# Side chains at the interface: a minibinder for a Bacillus DUF2441 protein

Our target was a DUF2441 domain-containing protein from the Bacillus cereus group: MGNFEKTKLYHIRNTNANSKLVIGQLLHAGQEYNPFYGVYEKKEIEKITMDPNYLLGLTTYYWHFARESTLEEVRREHFPSLPSRQKCLYVTSPENLNYWLETFKHTECQVVEVQIMGKLFKCDASLIEGNPKALSRVRNNAMRYWKGEIVNKEKVEYLVEGEVKVVHILNKKEINSITKKSGRVMTGFWQ

We began with this 65-residue minibinder: MSREEENEKIKASLEFLIDLLRETRDPELKKELAKLAIEIAKLYGIDNPDDILEEIKEIVEEEES

Backbone model:
Amino acid sequence: MGNFEKTKLYHIRNTNANSKLVIGQLLHAGQEYNPFYGVYEKKEIEKITMDPNYLLGLTTYYWHFARESTLEEVRREHFPSLPSRQKCLYVTSPENLNYWLETFKHTECQVVEVQIMGKLFKCDASLIEGNPKALSRVRNNAMRYWKGEIVNKEKVEYLVEGEVKVVHILNKKEINSITKKSGRVMTGFWQ
Amino acid sequence: MSREEENEKIKASLEFLIDLLRETRDPELKKELAKLAIEIAKLYGIDNPDDILEEIKEIVEEEES
């Protein structure tokens, strides 16, 4: 039951922290923590200062860690066949590429086109993004997220588990061609 | 920022961490949060640190049952 949509799918890779991908490379998602979640597994805190900005950053960090732990708890309990956010490969569509690239704006990254031979789950990050909140609310929103509810099409993401093949590496012209209309609109919000 | 505003923000961060500790079910994350909250409570010197430290201990022990 190959789910080969006609729409191209892209993966954005932080090349500051990870090696570059090459055309033809095979990836197996779902067995090891991905780089997104891996920051929580190996965090070491050497010194705590009583600076309020430092503490705010630290509490925000731990809330995000708790959010991801809560999302995984809900998945294991109610949706065990779906890809884990902690171990998946994240991919996006042409429509959403610009939005997700903006989340990498201070990192060196590579955009690759991928062919998915494994599980692909479409979901809405807007249900789980946002300011820190009680984990009971996170749990309720996680149910909606794992049910695949789409509320904000701009923040759609895809979770991939299984075998993935890199089929193309996008250059700047190709990326700009996909994203340029969205960037102009994003800078002009008022009302 | 005044010292009063600074102290209020530090206290709010500690209260947030304790709430997060209470809600978290992951035992490893609870352990990390408890260590952090204890360290902040001791360093901040809040009005009644023994009550806060006892609360943290109760939250952690609750998970064992």

The site ran along a helical stretch of the target, through L55, L58, T59, Y62, W63, F65 and A66. I48, M50 and P52 lay at one end, and P132, L135 and R139 toward the other. The binder met this largely nonpolar surface with two helices and their connecting loop.

All structures and binding effects here came from computer prediction, with nothing measured. Each design made swaps in the best binder so far, which we'll call the baseline.

## 1. D26N

Swapping the binder's loop aspartate for asparagine, D26N, was computed to be favorable. Both side chains hydrogen-bonded to target S69, so the contacts alone didn't explain the gain. Perhaps a neutral amide was easier to bury than a charged carboxylate. N26 joined the baseline.

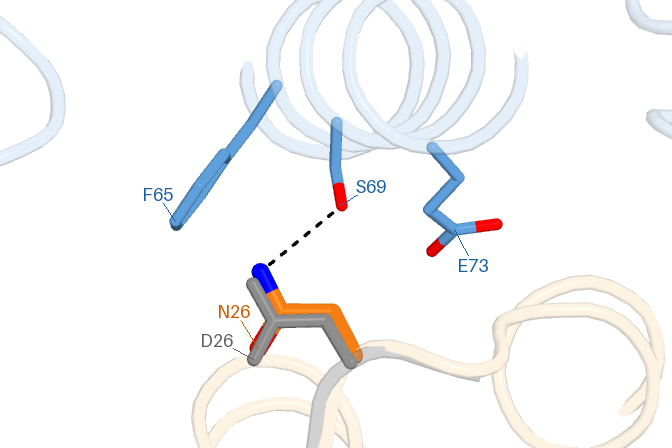
D26N near target F65, S69 and E73, with the old side chain in gray, the new one in orange and target residues in blue. These views use one predicted model apiece and draw its polar contacts as dashes; the text follows the consensus of the predictions, so the two can differ.

## 2. L33Y, I40L and L43W

With L33Y, I40L and L43W in the second helix, predicted affinity decreased sharply. Y33 still touched target Y62, L40 traded target M50 for L56, and W43 reached P52 and hydrogen-bonded to the M50 backbone. But the whole binder shifted, and its K9 and I10 lost their contacts. The added bulk may have displaced it. We kept the baseline.

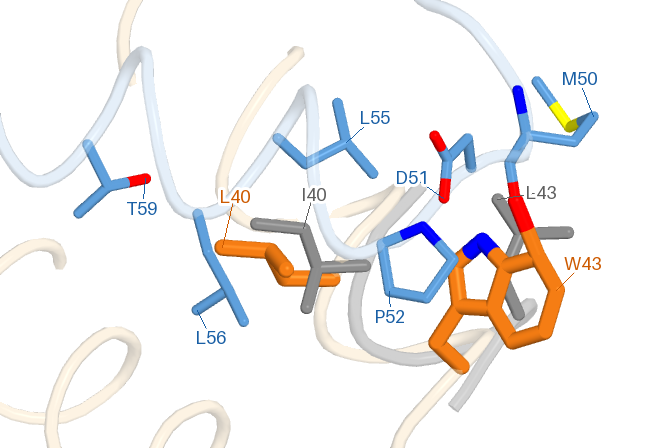
I40L and L43W near target M50, P52, L55 and L56, with the old binder laid onto the new pose.

## 3. F16I and E32D

The pair F16I and E32D came out behind in the prediction and was dropped. In the first helix, F16 had spanned target T59, W63 and P132, whereas isoleucine reached only T59. In the second, the shorter D32 lost the hydrogen bond to target Y62. Either loss could have mattered.

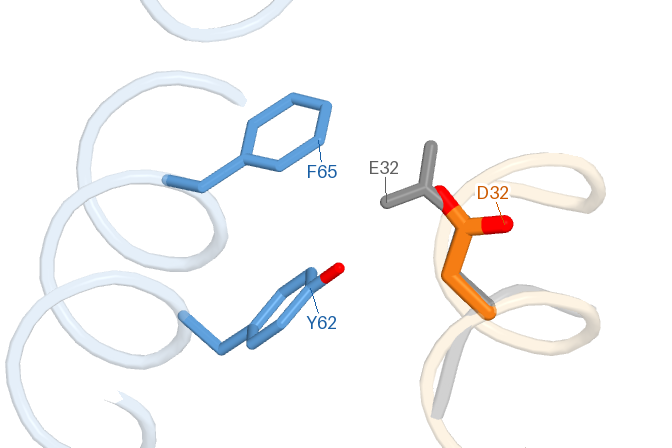
E32D beside target Y62 and F65.

## 4. E32I

E32I alone left predicted affinity about the same, so the baseline stood. Isoleucine lay against target Y62 without the glutamate's hydrogen bond. Apparently that bond was dispensable, which made F16I the likelier problem in the previous design, although aspartate was never tested alone.

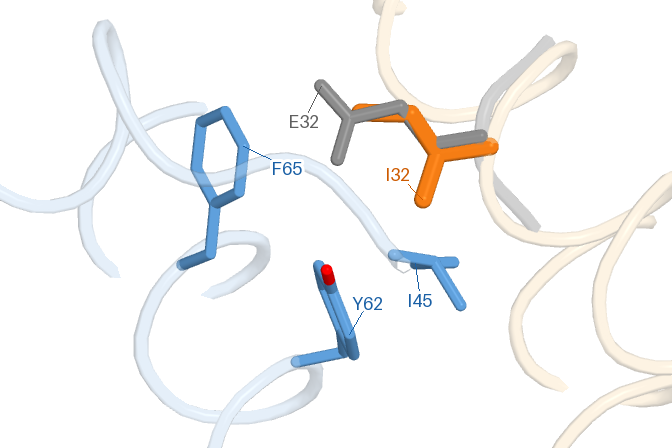
E32I with target I45, Y62 and F65.

## 5. L36F

L36F was computed to be strongly unfavorable and went no further. From the second helix, leucine had fitted against target I48, L58 and Y62, and phenylalanine added I45 and L55. Yet binder L20 and L29 lost touch with target Y62, and binder E32 lost its hydrogen bond there. Despite reaching more neighbors, the rigid ring probably disturbed the packing around that tyrosine.

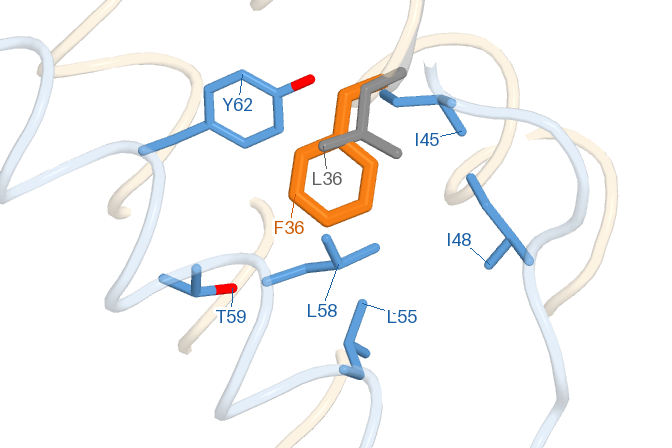
L36F among target I45, I48, L55, L58, T59 and Y62.

## 6. F16L, L29V and L43A

Next came F16L, L29V and L43A, which fell far behind in the prediction. Previously, F16 had covered the target's W63 patch, L29 had rested on F65 and A66, and L43 on M50. With all three shortened, the binder could not be placed reliably. Lost nonpolar surface was a plausible cause, and the baseline stayed.

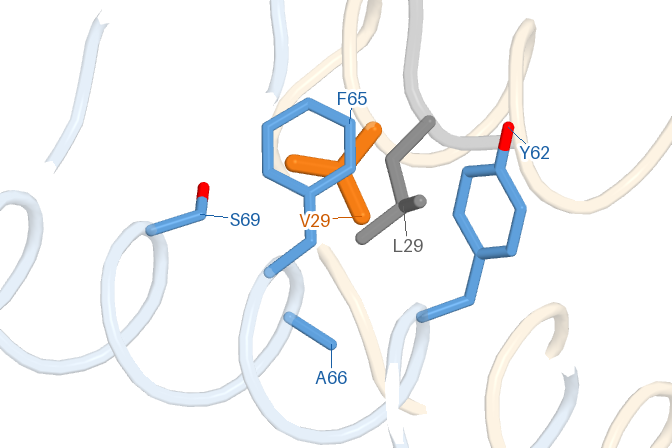
L29V near target Y62, F65, A66 and S69.

## 7. E6R, E32I and L43E

Predicted affinity increased with E6R, E32I and L43E. In the first helix, R6 kept the contact with target P52 and added a hydrogen bond to the M50 backbone, as arginine's long, hydrogen-donating side chain can. I32 stayed on target Y62 and E43 on M50. Since E32I alone had changed little, the other swaps or their combination likely mattered. All three entered the baseline.

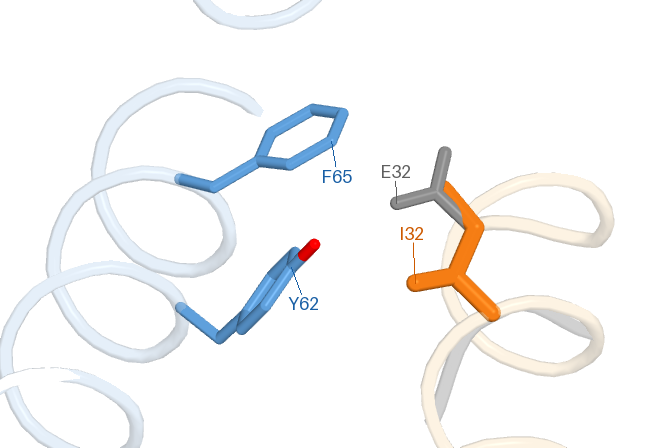
E32I next to target Y62 and F65.

## 8. L29W

L29W brought a large decrease in predicted affinity and was discarded. Near the start of the second helix, leucine had nestled against target F65 and A66. Tryptophan gave no trustworthy pose, so we could only infer that its double ring was too large for that space.

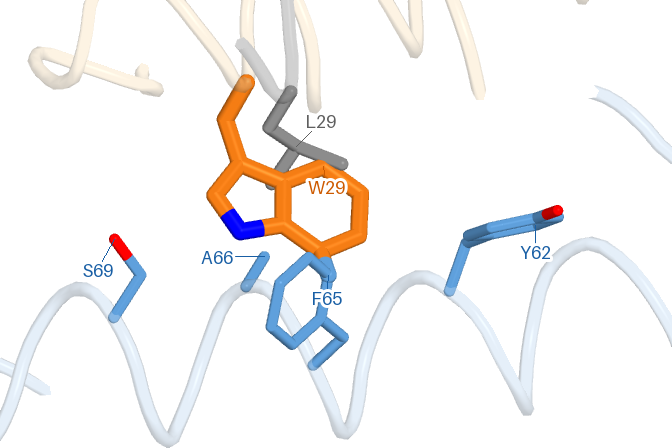
L29W near target Y62, F65, A66 and S69.

## 9. S13I and L20M

Together, S13I and L20M came out level in the prediction, leaving the baseline in place. Serine had only grazed the target, while I13 packed against its P52, L55 and L56. Farther along the first helix, M20 kept target W63 but gave up leucine's contacts with Y62, A66 and L135. A gain and a loss may have canceled.

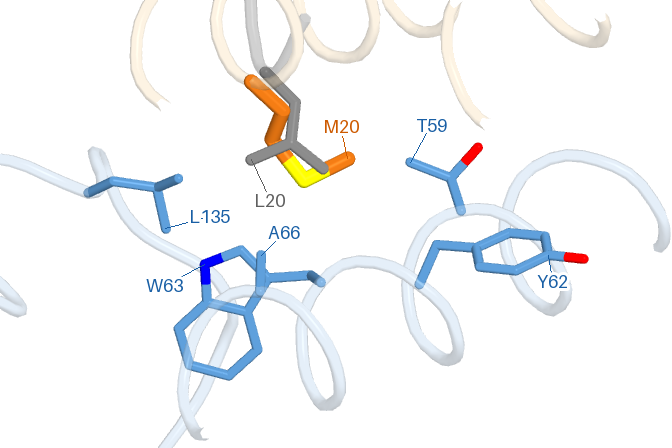
L20M among target T59, Y62, W63, A66 and L135.

## 10. K9H and E28Y

K9H with E28Y was computed to be roughly neutral, and neither was kept. H9 touched target P52 as lysine had. In the second helix, E28 had lacked a steady partner, whereas Y28 reached target E41 and F65. Meanwhile, binder R6 lost its backbone hydrogen bond, possibly offsetting the new packing.

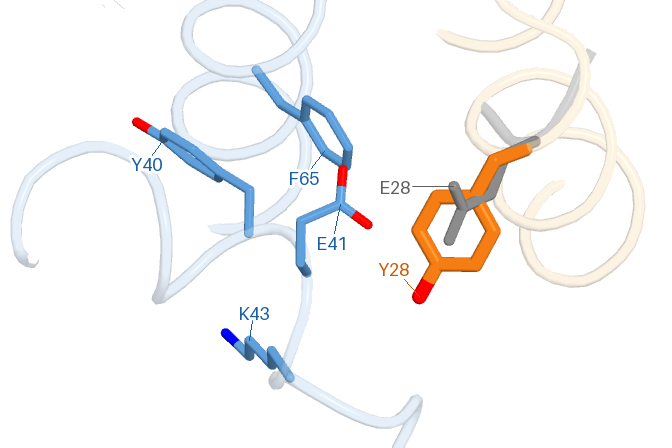
E28Y near target Y40, E41, K43 and F65.

## 11. F16D and L17Y

For F16D and L17Y, predicted affinity decreased steeply, and the baseline held. Y17 kept leucine's contact with target T59, hydrogen-bonded to its backbone and reached L58. D16, however, scarcely met T59 and left W63 and P132 altogether. A short, charged side chain seemed a poor substitute for a ring on that nonpolar patch, though the swaps weren't separated.

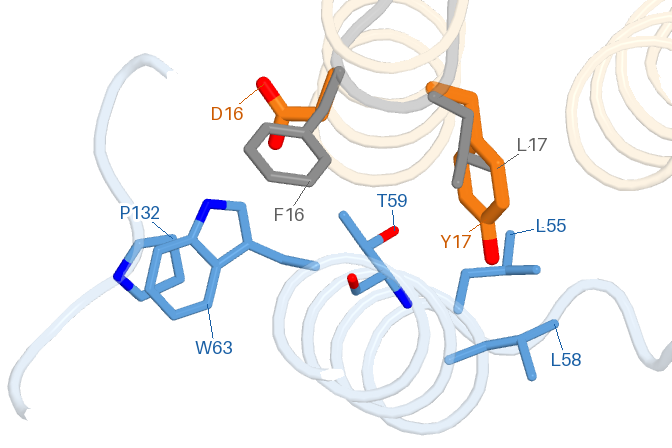
F16D and L17Y with target L55, L58, T59, W63 and P132.

## 12. M1F, L17I and N26H

The combination of M1F, L17I and N26H made little difference to predicted affinity and wasn't adopted. At the binder's tip, F1 settled on target P52, which methionine had only brushed. I17 preserved the contact with target T59. H26 exchanged the hydrogen bond to target S69 for packing against F65 and S69, perhaps an even trade.

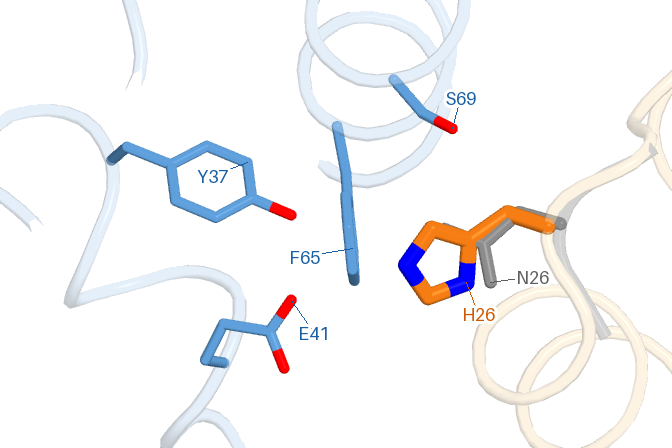
N26H near target Y37, E41, F65 and S69.

## 13. E28L and L36M

E28L and L36M finished about even with the baseline in the prediction, so we left them out. L28 gained a contact with target E41. M36 kept target L58 and Y62 and reached I48, while binder L20 and L33 slipped off Y62. Flexible methionine apparently fitted this spot more readily than phenylalanine had.

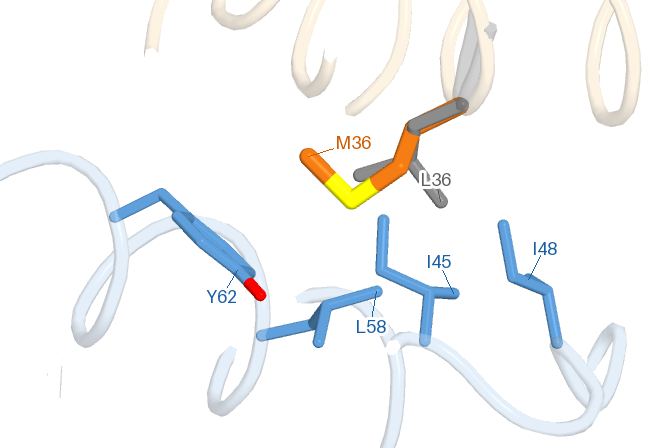
L36M among target I45, I48, L58 and Y62.

## 14. I10M, L20V and R25F

I10M, L20V and R25F were computed to be highly unfavorable, and none was retained. I10 had touched target M50, P52 and L55; L20 had bridged Y62, W63, A66 and L135; and the loop's R25 had lain against E73 and the like-charged R139. The new binder had no dependable pose. Valine may have been too short at position 20, but we couldn't single it out.

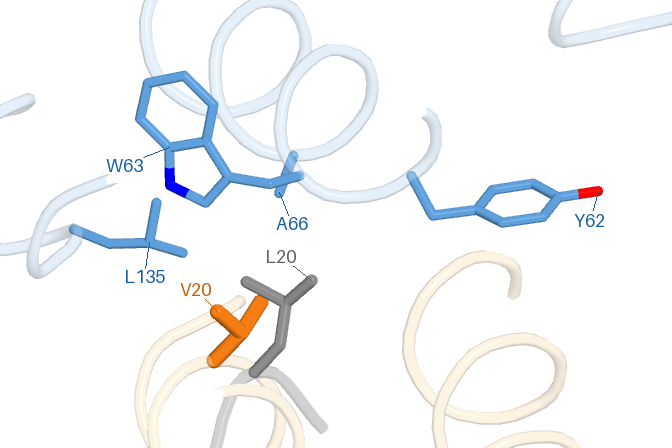
L20V near target Y62, W63, A66 and L135.

## 15. S13T and Y44S

With S13T and Y44S, the design came out ahead in the prediction and became the baseline. Threonine's extra methyl group plausibly filled a small gap, since T13 packed on target L55 and T59 where serine had hardly touched. In the second helix, little S44 sat against target M50 more closely than tyrosine had, although binder I10 and I40 lost that contact. Either swap could have supplied the gain.

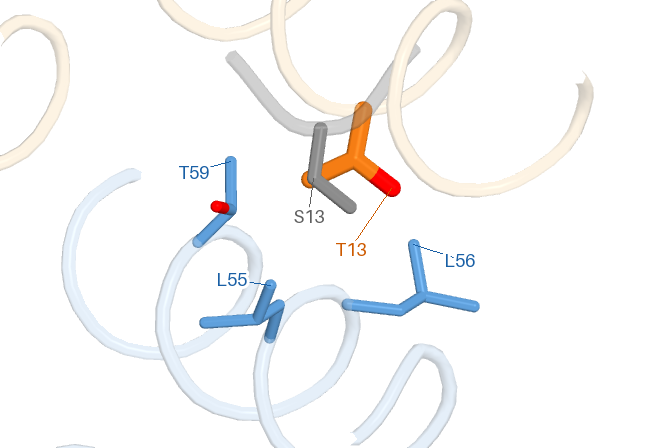
S13T beside target L55, L56 and T59.

## What this target wants

The best design carried E6R, S13T, D26N, E32I, L43E and Y44S. It came out far ahead of the start in the prediction, with a confidently modelled interface.

Here is its sequence: MSREERNEKIKATLEFLIDLLRETRNPELKKILAKLAIEIAKESGIDNPDDILEEIKEIVEEEES

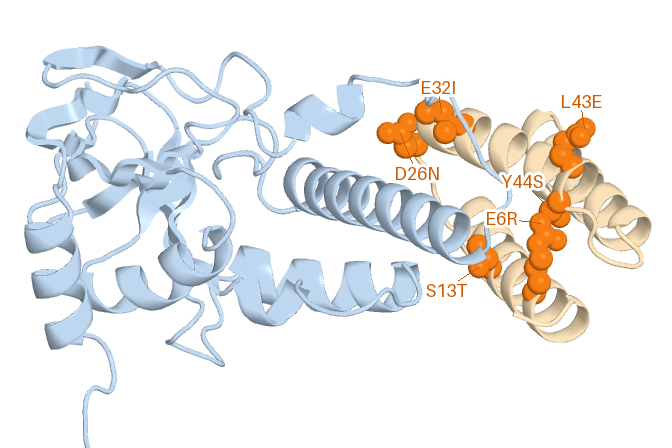
The final complex, with the target in pale blue, the binder in pale orange and side chains that differ from the start as orange spheres.

The predictions favored a closely fitted nonpolar core. On the binder's first helix, that meant phenylalanine at 16 over target T59, W63 and P132, and leucine at 20 against W63, A66 and L135. On the second, it meant leucine at 29 against target F65 and A66, and leucine, or perhaps methionine, at 36 against L58 and Y62. Binder I32 and L33 also covered target Y62, while I10 and I40 covered L55.

Around that core, the predictions favored neutral asparagine at binder position 26, facing target S69. Near the target's M50 to T59 stretch, they favored R6, T13, E43 and S44, though these were only tested in combinations.

The clearest things to avoid were tryptophan at 29 and phenylalanine at 36. Every design that replaced F16 also fell behind, always with other swaps present. Added contacts were no guarantee of higher predicted affinity, especially when existing packing was lost elsewhere.